Designing a minibinder against an Aminivibrio phosphodiesterase

The binder covers a surface of strands and loops on the RNA 2',3'-cyclic phosphodiesterase from Aminivibrio, where arginines mix with aromatic rings, threonines and a few glutamates.

Target sequence: MSGAVVRSFVCIPLPEAVKRTVEKQTAVTCREYPGLKWVGKELYHITLKFCGEHPVSVLEKFRKKAEYFISVNRPGTIRLRLGVPGAFPGLDRARTFFVGVEGETGKLEQLASLVESAASAAGMEKESRPFHPHVTLARTRRPERLELPSFTMDKPVEWDAKTILWLKSELRPWGAEYSTLQEWPLL

Starting binder, 91 residues: MSEYFPSDSTPAEIKKFLELALKGSKQAIEMLEDYKKSGGKPETDDDFLLDYLADYFTAMPYLPQFAQFRSNVDNFDEFVEKAEEYLKLYQ

Modelled complex:
């Protein structure tokens, strides 16, 4: 059907070493709470913009706008680190378990704003809520009280964000599957 | 402000969340039907449908609304019923 839509979002990927560190730091919690549905480490990301579901014509317009805005603004690499774990709606009734993101978050917010501008120019919906970067780690089927692992045991987990990814998201019976629509380097 | 939504949600955000919740619920039902036609066997229909909704909202900026709303219902049928009930209030 020519009217097919594509679900997509733009994100910062985590380096493999950081993914492994998060996986190691959550391993005890994972065994202690077998009812949690943990996100596989290959799916970890920091969302910059959820683009929604749009036809290919809108996606191609977004690709052109994003390439143009990136070429003009030349966003640089961003130093990030893992922050404090948390949960929605809260730790006493957790449904979504996550870890926050710290570091050059002002630059990260500027990058998210750049992506938002490209999306708006392509006709995608504007997001007006505050930018709150995080990495989703797990979900619960029932409210749970969680005791969270520490990510500050020996030293900070830091890295330089060097790319952004535009990912297609397909919802399958076994979960979400991602594939790359575009990658843009940060300079 | 209802216990079903974060206290900092605006009426417009709540309305949009509820529209997405109902759209996601319809997609979840269709996915369950397709899965069963292909020979799939979910643990329960309810678990399948609610897991699909969680995936549906994962990358969305409405994840906090979903998390709190979901915490106040017991199953998928109640999720849909309450979403429809509250959406009428925001029409």

All structures and outcomes here are computed from models of the complex, not measured. Each trial starts from the best design so far and is compared with it, and only improvements are carried forward.

What does D51A/Y62W do, in binder helix 2 and the following loop? Prediction: The modelled interaction gets much weaker. Ala51 cannot keep the aspartate's salt bridge to target Arg141, and Trp62 finds no steady partner, whereas the tyrosine lies against target Arg129. Either loss could be responsible.

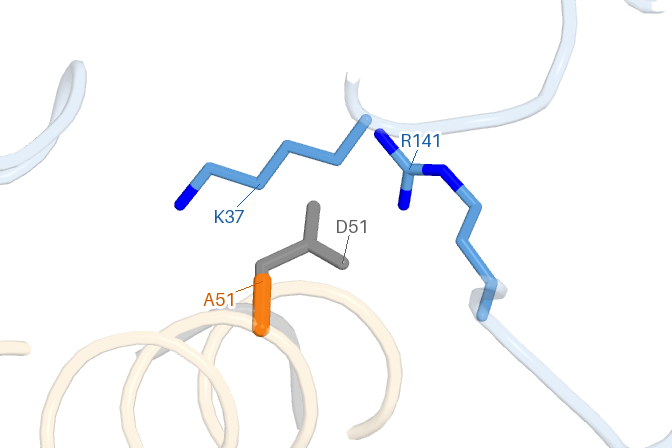
D51A beside target Lys37 and Arg141, with the old side chain gray, the new one orange and target residues blue. In every panel, a dashed line is a polar contact in that particular model; the text counts only contacts that most of the models share.

How does E43R/L63Y fare, in a binder loop and helix 3? Prediction: It is inferior by the score. Reversing the charge at position 43 removes a salt bridge to target Arg141. Tyr63 rests against target Arg95, giving up the leucine's contacts with target Phe88 and Thr96.

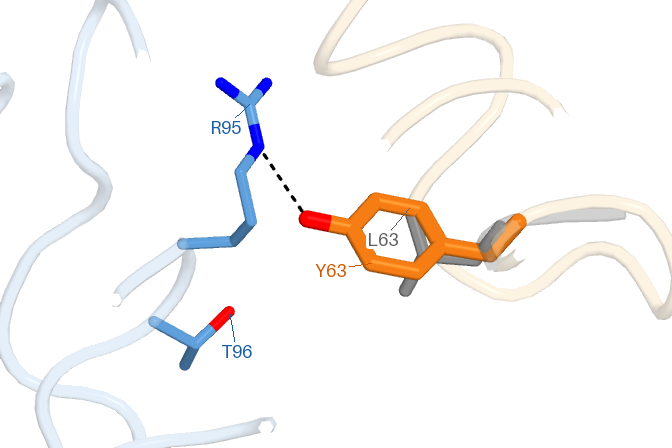
L63Y near target Arg95 and Thr96, with the old binder laid onto the new pose.

What if binder helix 2 takes the bulkier D51W/A54L? Prediction: The modelled interaction is about unchanged, and the pair is not kept. Trp51 trades a salt bridge for contact with target Lys37, Thr140 and Arg141, while Leu54, like the alanine, touches target Arg139. The broad ring may offset the missing charge pairs, which include binder Asp55 with target Arg139.

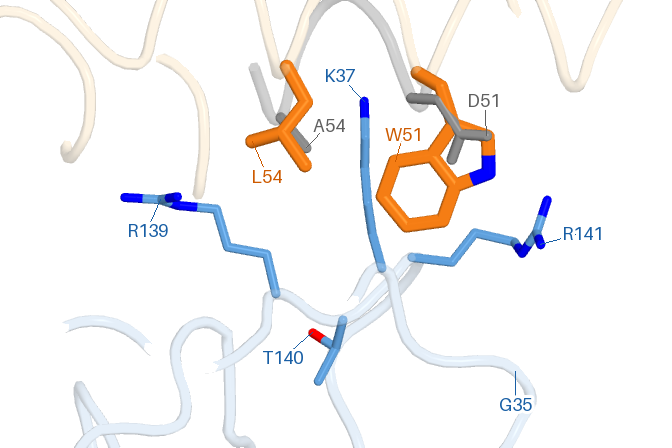
D51W/A54L with target Lys37, Arg139, Thr140 and Arg141.

What follows from D55N/P61E, in binder helix 2 and the next loop? Prediction: The design is far less likely to bind, by the model, which cannot place it reliably. Asn55 lacks the charge that pairs the aspartate with target Arg139, and Glu61 puts an acid where proline meets target Glu127 and Arg129. Both are plausible causes.

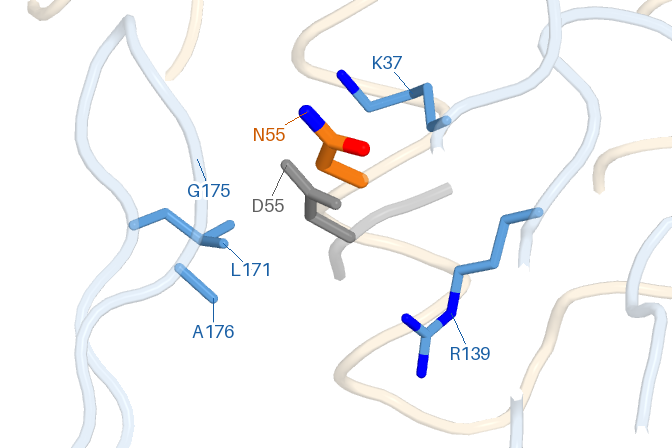
D55N with target Lys37, Arg139 and Gly175.

How about A59S/L63F, in that binder loop and helix 3? Prediction: The pair is expected to diminish binding. Ser59 keeps the alanine's contact with target Phe50 but loses target Phe9. Phe63 leaves target Phe88 and Thr96 for Arg95, as tyrosine does, suggesting that a ring fits less well than leucine, though neither ring is tried alone.

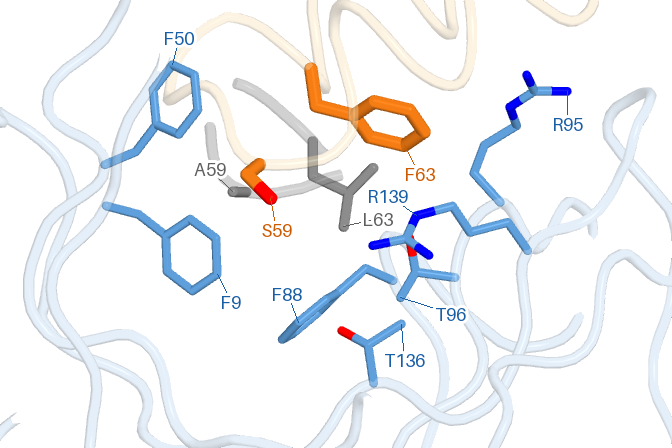
A59S/L63F with target Phe9, Phe50, Phe88, Arg95 and Thr96.

What does Y52M alone do in binder helix 2? Prediction: The modelled interaction gets weaker. The tyrosine sits against target Leu171, but methionine meets target Pro173 and the binder shifts, parting its Glu43 from target Arg141. The rigid ring probably helps set the binder's position.

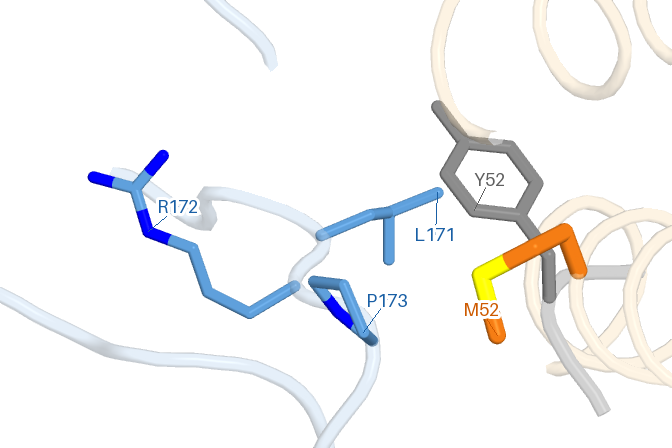
Y52M with target Leu171, Arg172 and Pro173.

What happens with K16H/F48H, in binder helices 1 and 2? Prediction: Binding is less likely, by the model. Lysine's salt bridge to target Glu125 and phenylalanine's contact with target Pro173 both fade to glancing touches. Histidine, usually neutral yet polar, seems a poor substitute for either a positive charge or a hydrophobic ring.

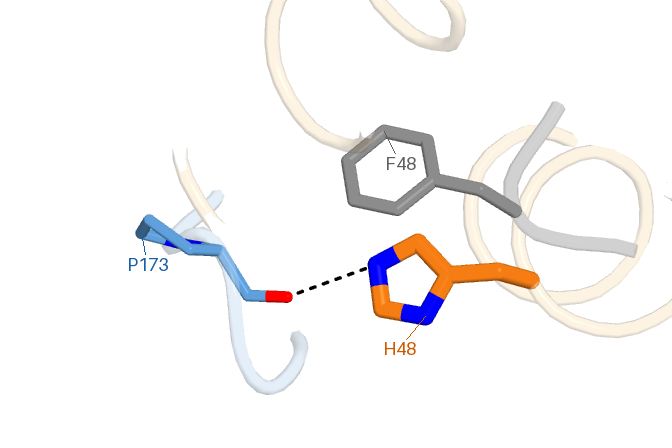
F48H beside target Pro173.

How does D47T/Y56F, within binder helix 2, compare? Prediction: It is roughly level by the score and is not kept. Thr47 only grazes target Arg141, which the aspartate rests against. Phe56 preserves both the contact with target Leu171 and a backbone hydrogen bond to target Arg7, so these appear not to need tyrosine's hydroxyl.

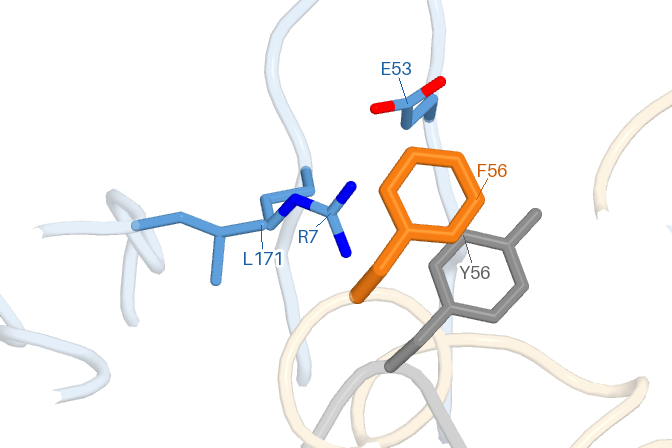
Y56F with target Arg7, Glu53 and Leu171.

What comes of D55S/Y62K, in binder helix 2 and the following loop? Prediction: It is far inferior by the score, and no dependable bound arrangement emerges. Serine removes the charge facing target Arg139, while lysine brings a positive charge to where tyrosine meets target Arg129. Lost attraction and added repulsion may both contribute.

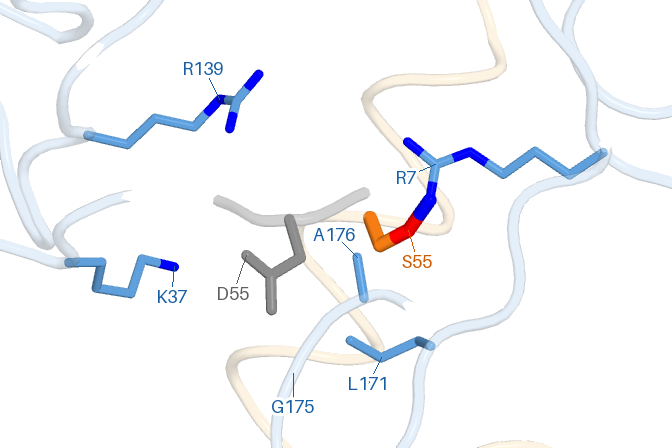
D55S with target Arg7, Lys37, Arg139 and Gly175.

What if binder helix 1 carries E13L/K23W? Prediction: The pair is expected to diminish binding sharply, leaving the binder's placement uncertain. Glu13 lies against target Arg129, and Lys23 forms a salt bridge with target Glu53. Hydrophobic replacements presumably leave these target charges poorly matched.

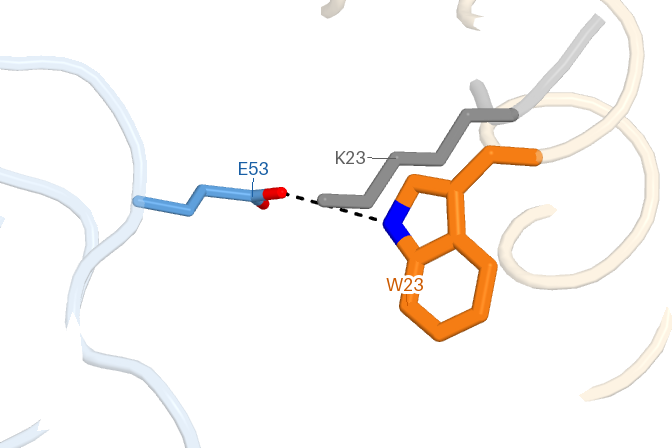
K23W beside target Glu53.

What does the single binder loop change Y62E do? Prediction: The design is much less likely to bind, by the model, and has no reliable docking position. An acid might seem a natural partner for target Arg129, but the tyrosine's contact with that arginine apparently supplies something that charge cannot, perhaps a well-fitted flat surface.

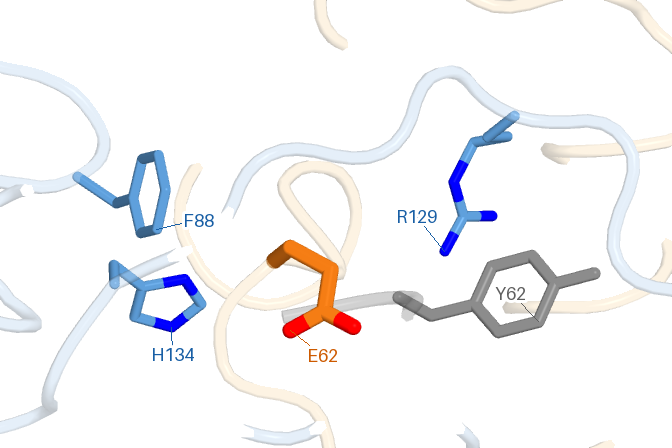
Y62E laid onto the earlier design's pose, with target Phe88, Arg129 and His134.

What does E13D do in binder helix 1? Prediction: The modelled interaction gets stronger, making this the best design so far. Asp13 keeps the glutamate's contact with target Arg129 and adds a salt bridge to it. The shorter side chain probably holds the same charge in a better position.

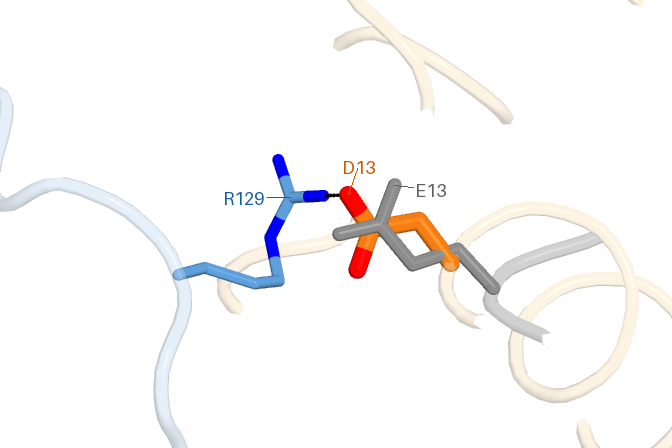
E13D beside target Arg129.

With Asp13 in place, how does A21I/A59N fare, in binder helix 1 and the loop after helix 2? Prediction: It is far inferior by the score. Asn59 hydrogen-bonds to target His45 and still touches target Phe50, but loses target Phe9, and binder Asp47 parts from target Arg141. Position 21 has no steady target contact before or after, so any harm from isoleucine would be indirect. The contacts leave the cause unsettled.

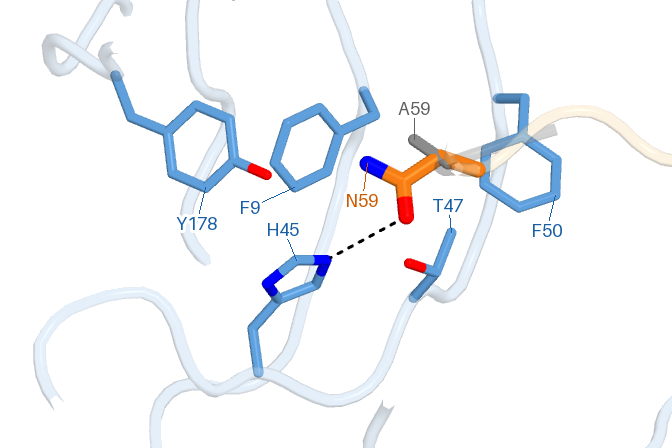
A59N with target Phe9, His45, Thr47, Phe50 and Tyr178.

What about Q27E/A54S, in binder helices 1 and 2? Prediction: The modelled interaction gets much weaker. Glu27 gains a salt bridge to target Arg7 but sits close to target Glu53, which the neutral glutamine only brushes. Ser54 keeps the alanine's contact with target Arg139. Repulsion between the acids may contribute, as may the lost bridge from binder Asp47 to target Arg141.

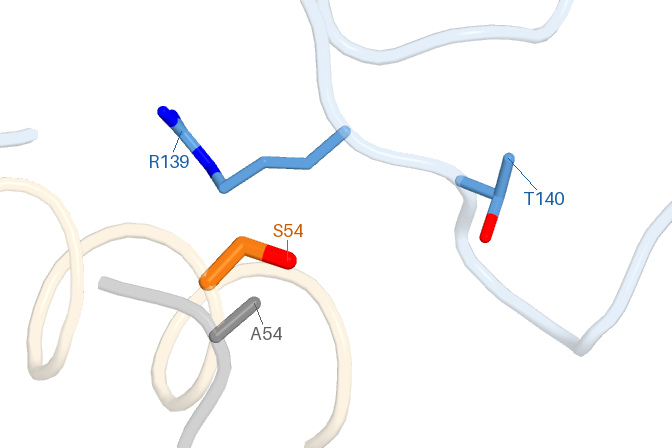
A54S with target Arg139 and Thr140.

What follows from P64E/Q65D in binder helix 3? Prediction: The pair is expected to boost binding and joins E13D in the best design so far. Glu64 lies against target Phe88, as the proline does. Asp65 turns the glutamine's faint contact with target Arg129 into a salt bridge, a plausible source of the gain, although the two changes are not separated.

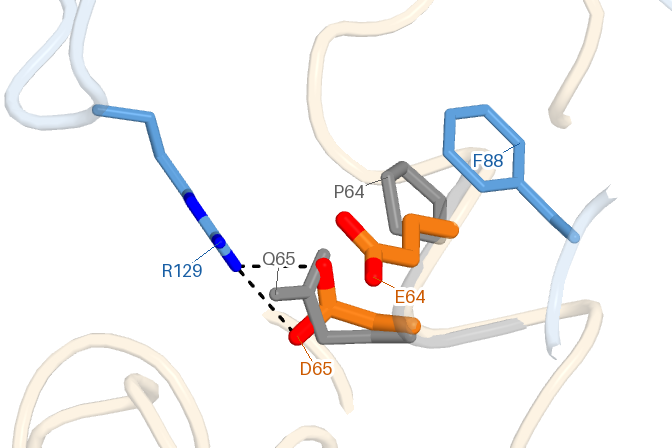
P64E/Q65D with target Phe88 and Arg129.

How does A59N/M60S fare, in the binder loop after helix 2? Prediction: It is superior by the score and is carried forward. Asn59 keeps the alanine's contact with target Phe9 and adds hydrogen bonds to target His45, Thr47 and Tyr178. Ser60 largely gives up methionine's contact with target Phe50, which binder Pro61 now meets. The smaller neighbor may let the amide settle, but this design also differs from the earlier Asn59 variant at positions 21, 64 and 65.

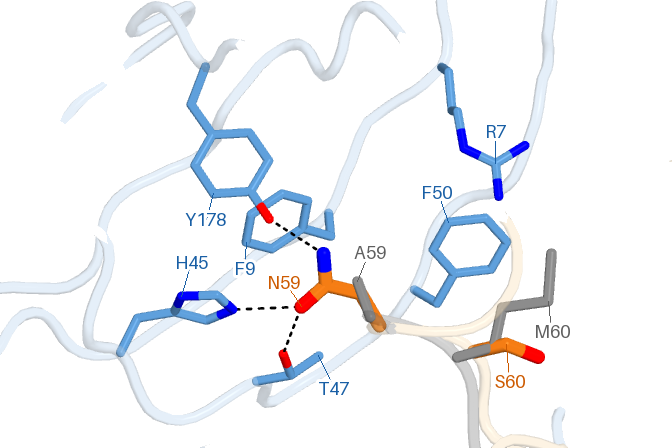
A59N/M60S with target Phe9, His45, Thr47, Phe50 and Tyr178.

What happens with L50F/D65Y, in binder helices 2 and 3? Prediction: Binding becomes far less likely, by the model. Phe50 loses the leucine's slight touch on target Arg142. Tyr65 offers target Arg129 a hydrogen bond in place of a salt bridge, and binder Asp8 and Asp13 also lose contacts with that arginine. Disrupting this acidic cluster may explain the drop.

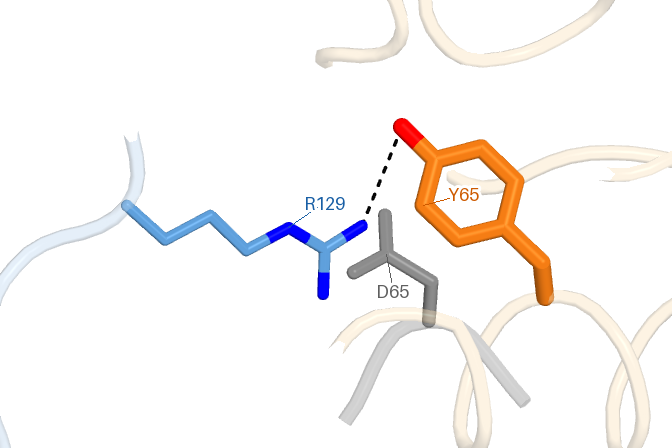
D65Y beside target Arg129.

The best design overall carries E13D/A59N/M60S/P64E/Q65D and is far superior to the start by the score.

Final sequence: MSEYFPSDSTPADIKKFLELALKGSKQAIEMLEDYKKSGGKPETDDDFLLDYLADYFTNSPYLEDFAQFRSNVDNFDEFVEKAEEYLKLYQ

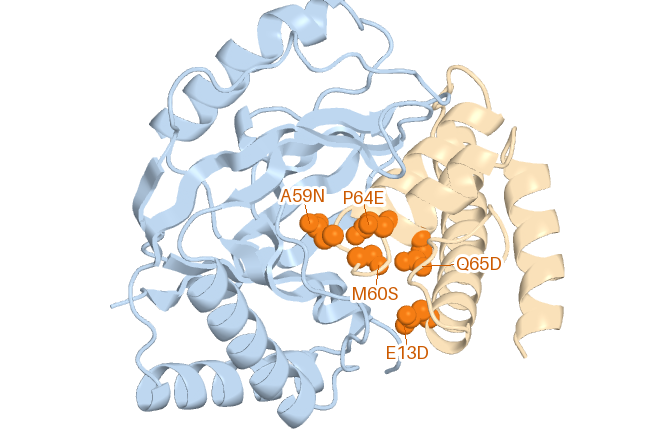
The final complex, with the target pale blue, the binder pale orange and side chains that differ from the start as orange spheres.

The predictions favor a binder that meets this target's arginines with well-placed acids. Binder Asp8, Asp13 and Asp65 gather around target Arg129, binder Asp55 pairs with target Arg139, and binder Glu43, Asp47 and Asp51 engage target Arg141. In the other direction, binder Lys16 and Lys23 match target Glu125 and Glu53.

Between the charges, the models favor binder Tyr62 against target Arg129, binder Tyr52 against target Leu171 and, less certainly, binder Phe48 and Leu63 against target Pro173 and Phe88. Binder Asn59, accompanied by Ser60, supplies an amide for target His45, Thr47 and Tyr178.

On the binder, the predictions argue most directly against glutamate at 62 and methionine at 52. Paired changes also caution against removing the charge at 55 or 65, placing an aromatic ring at 63, making 13 and 23 hydrophobic, or setting an acid beside target Glu53.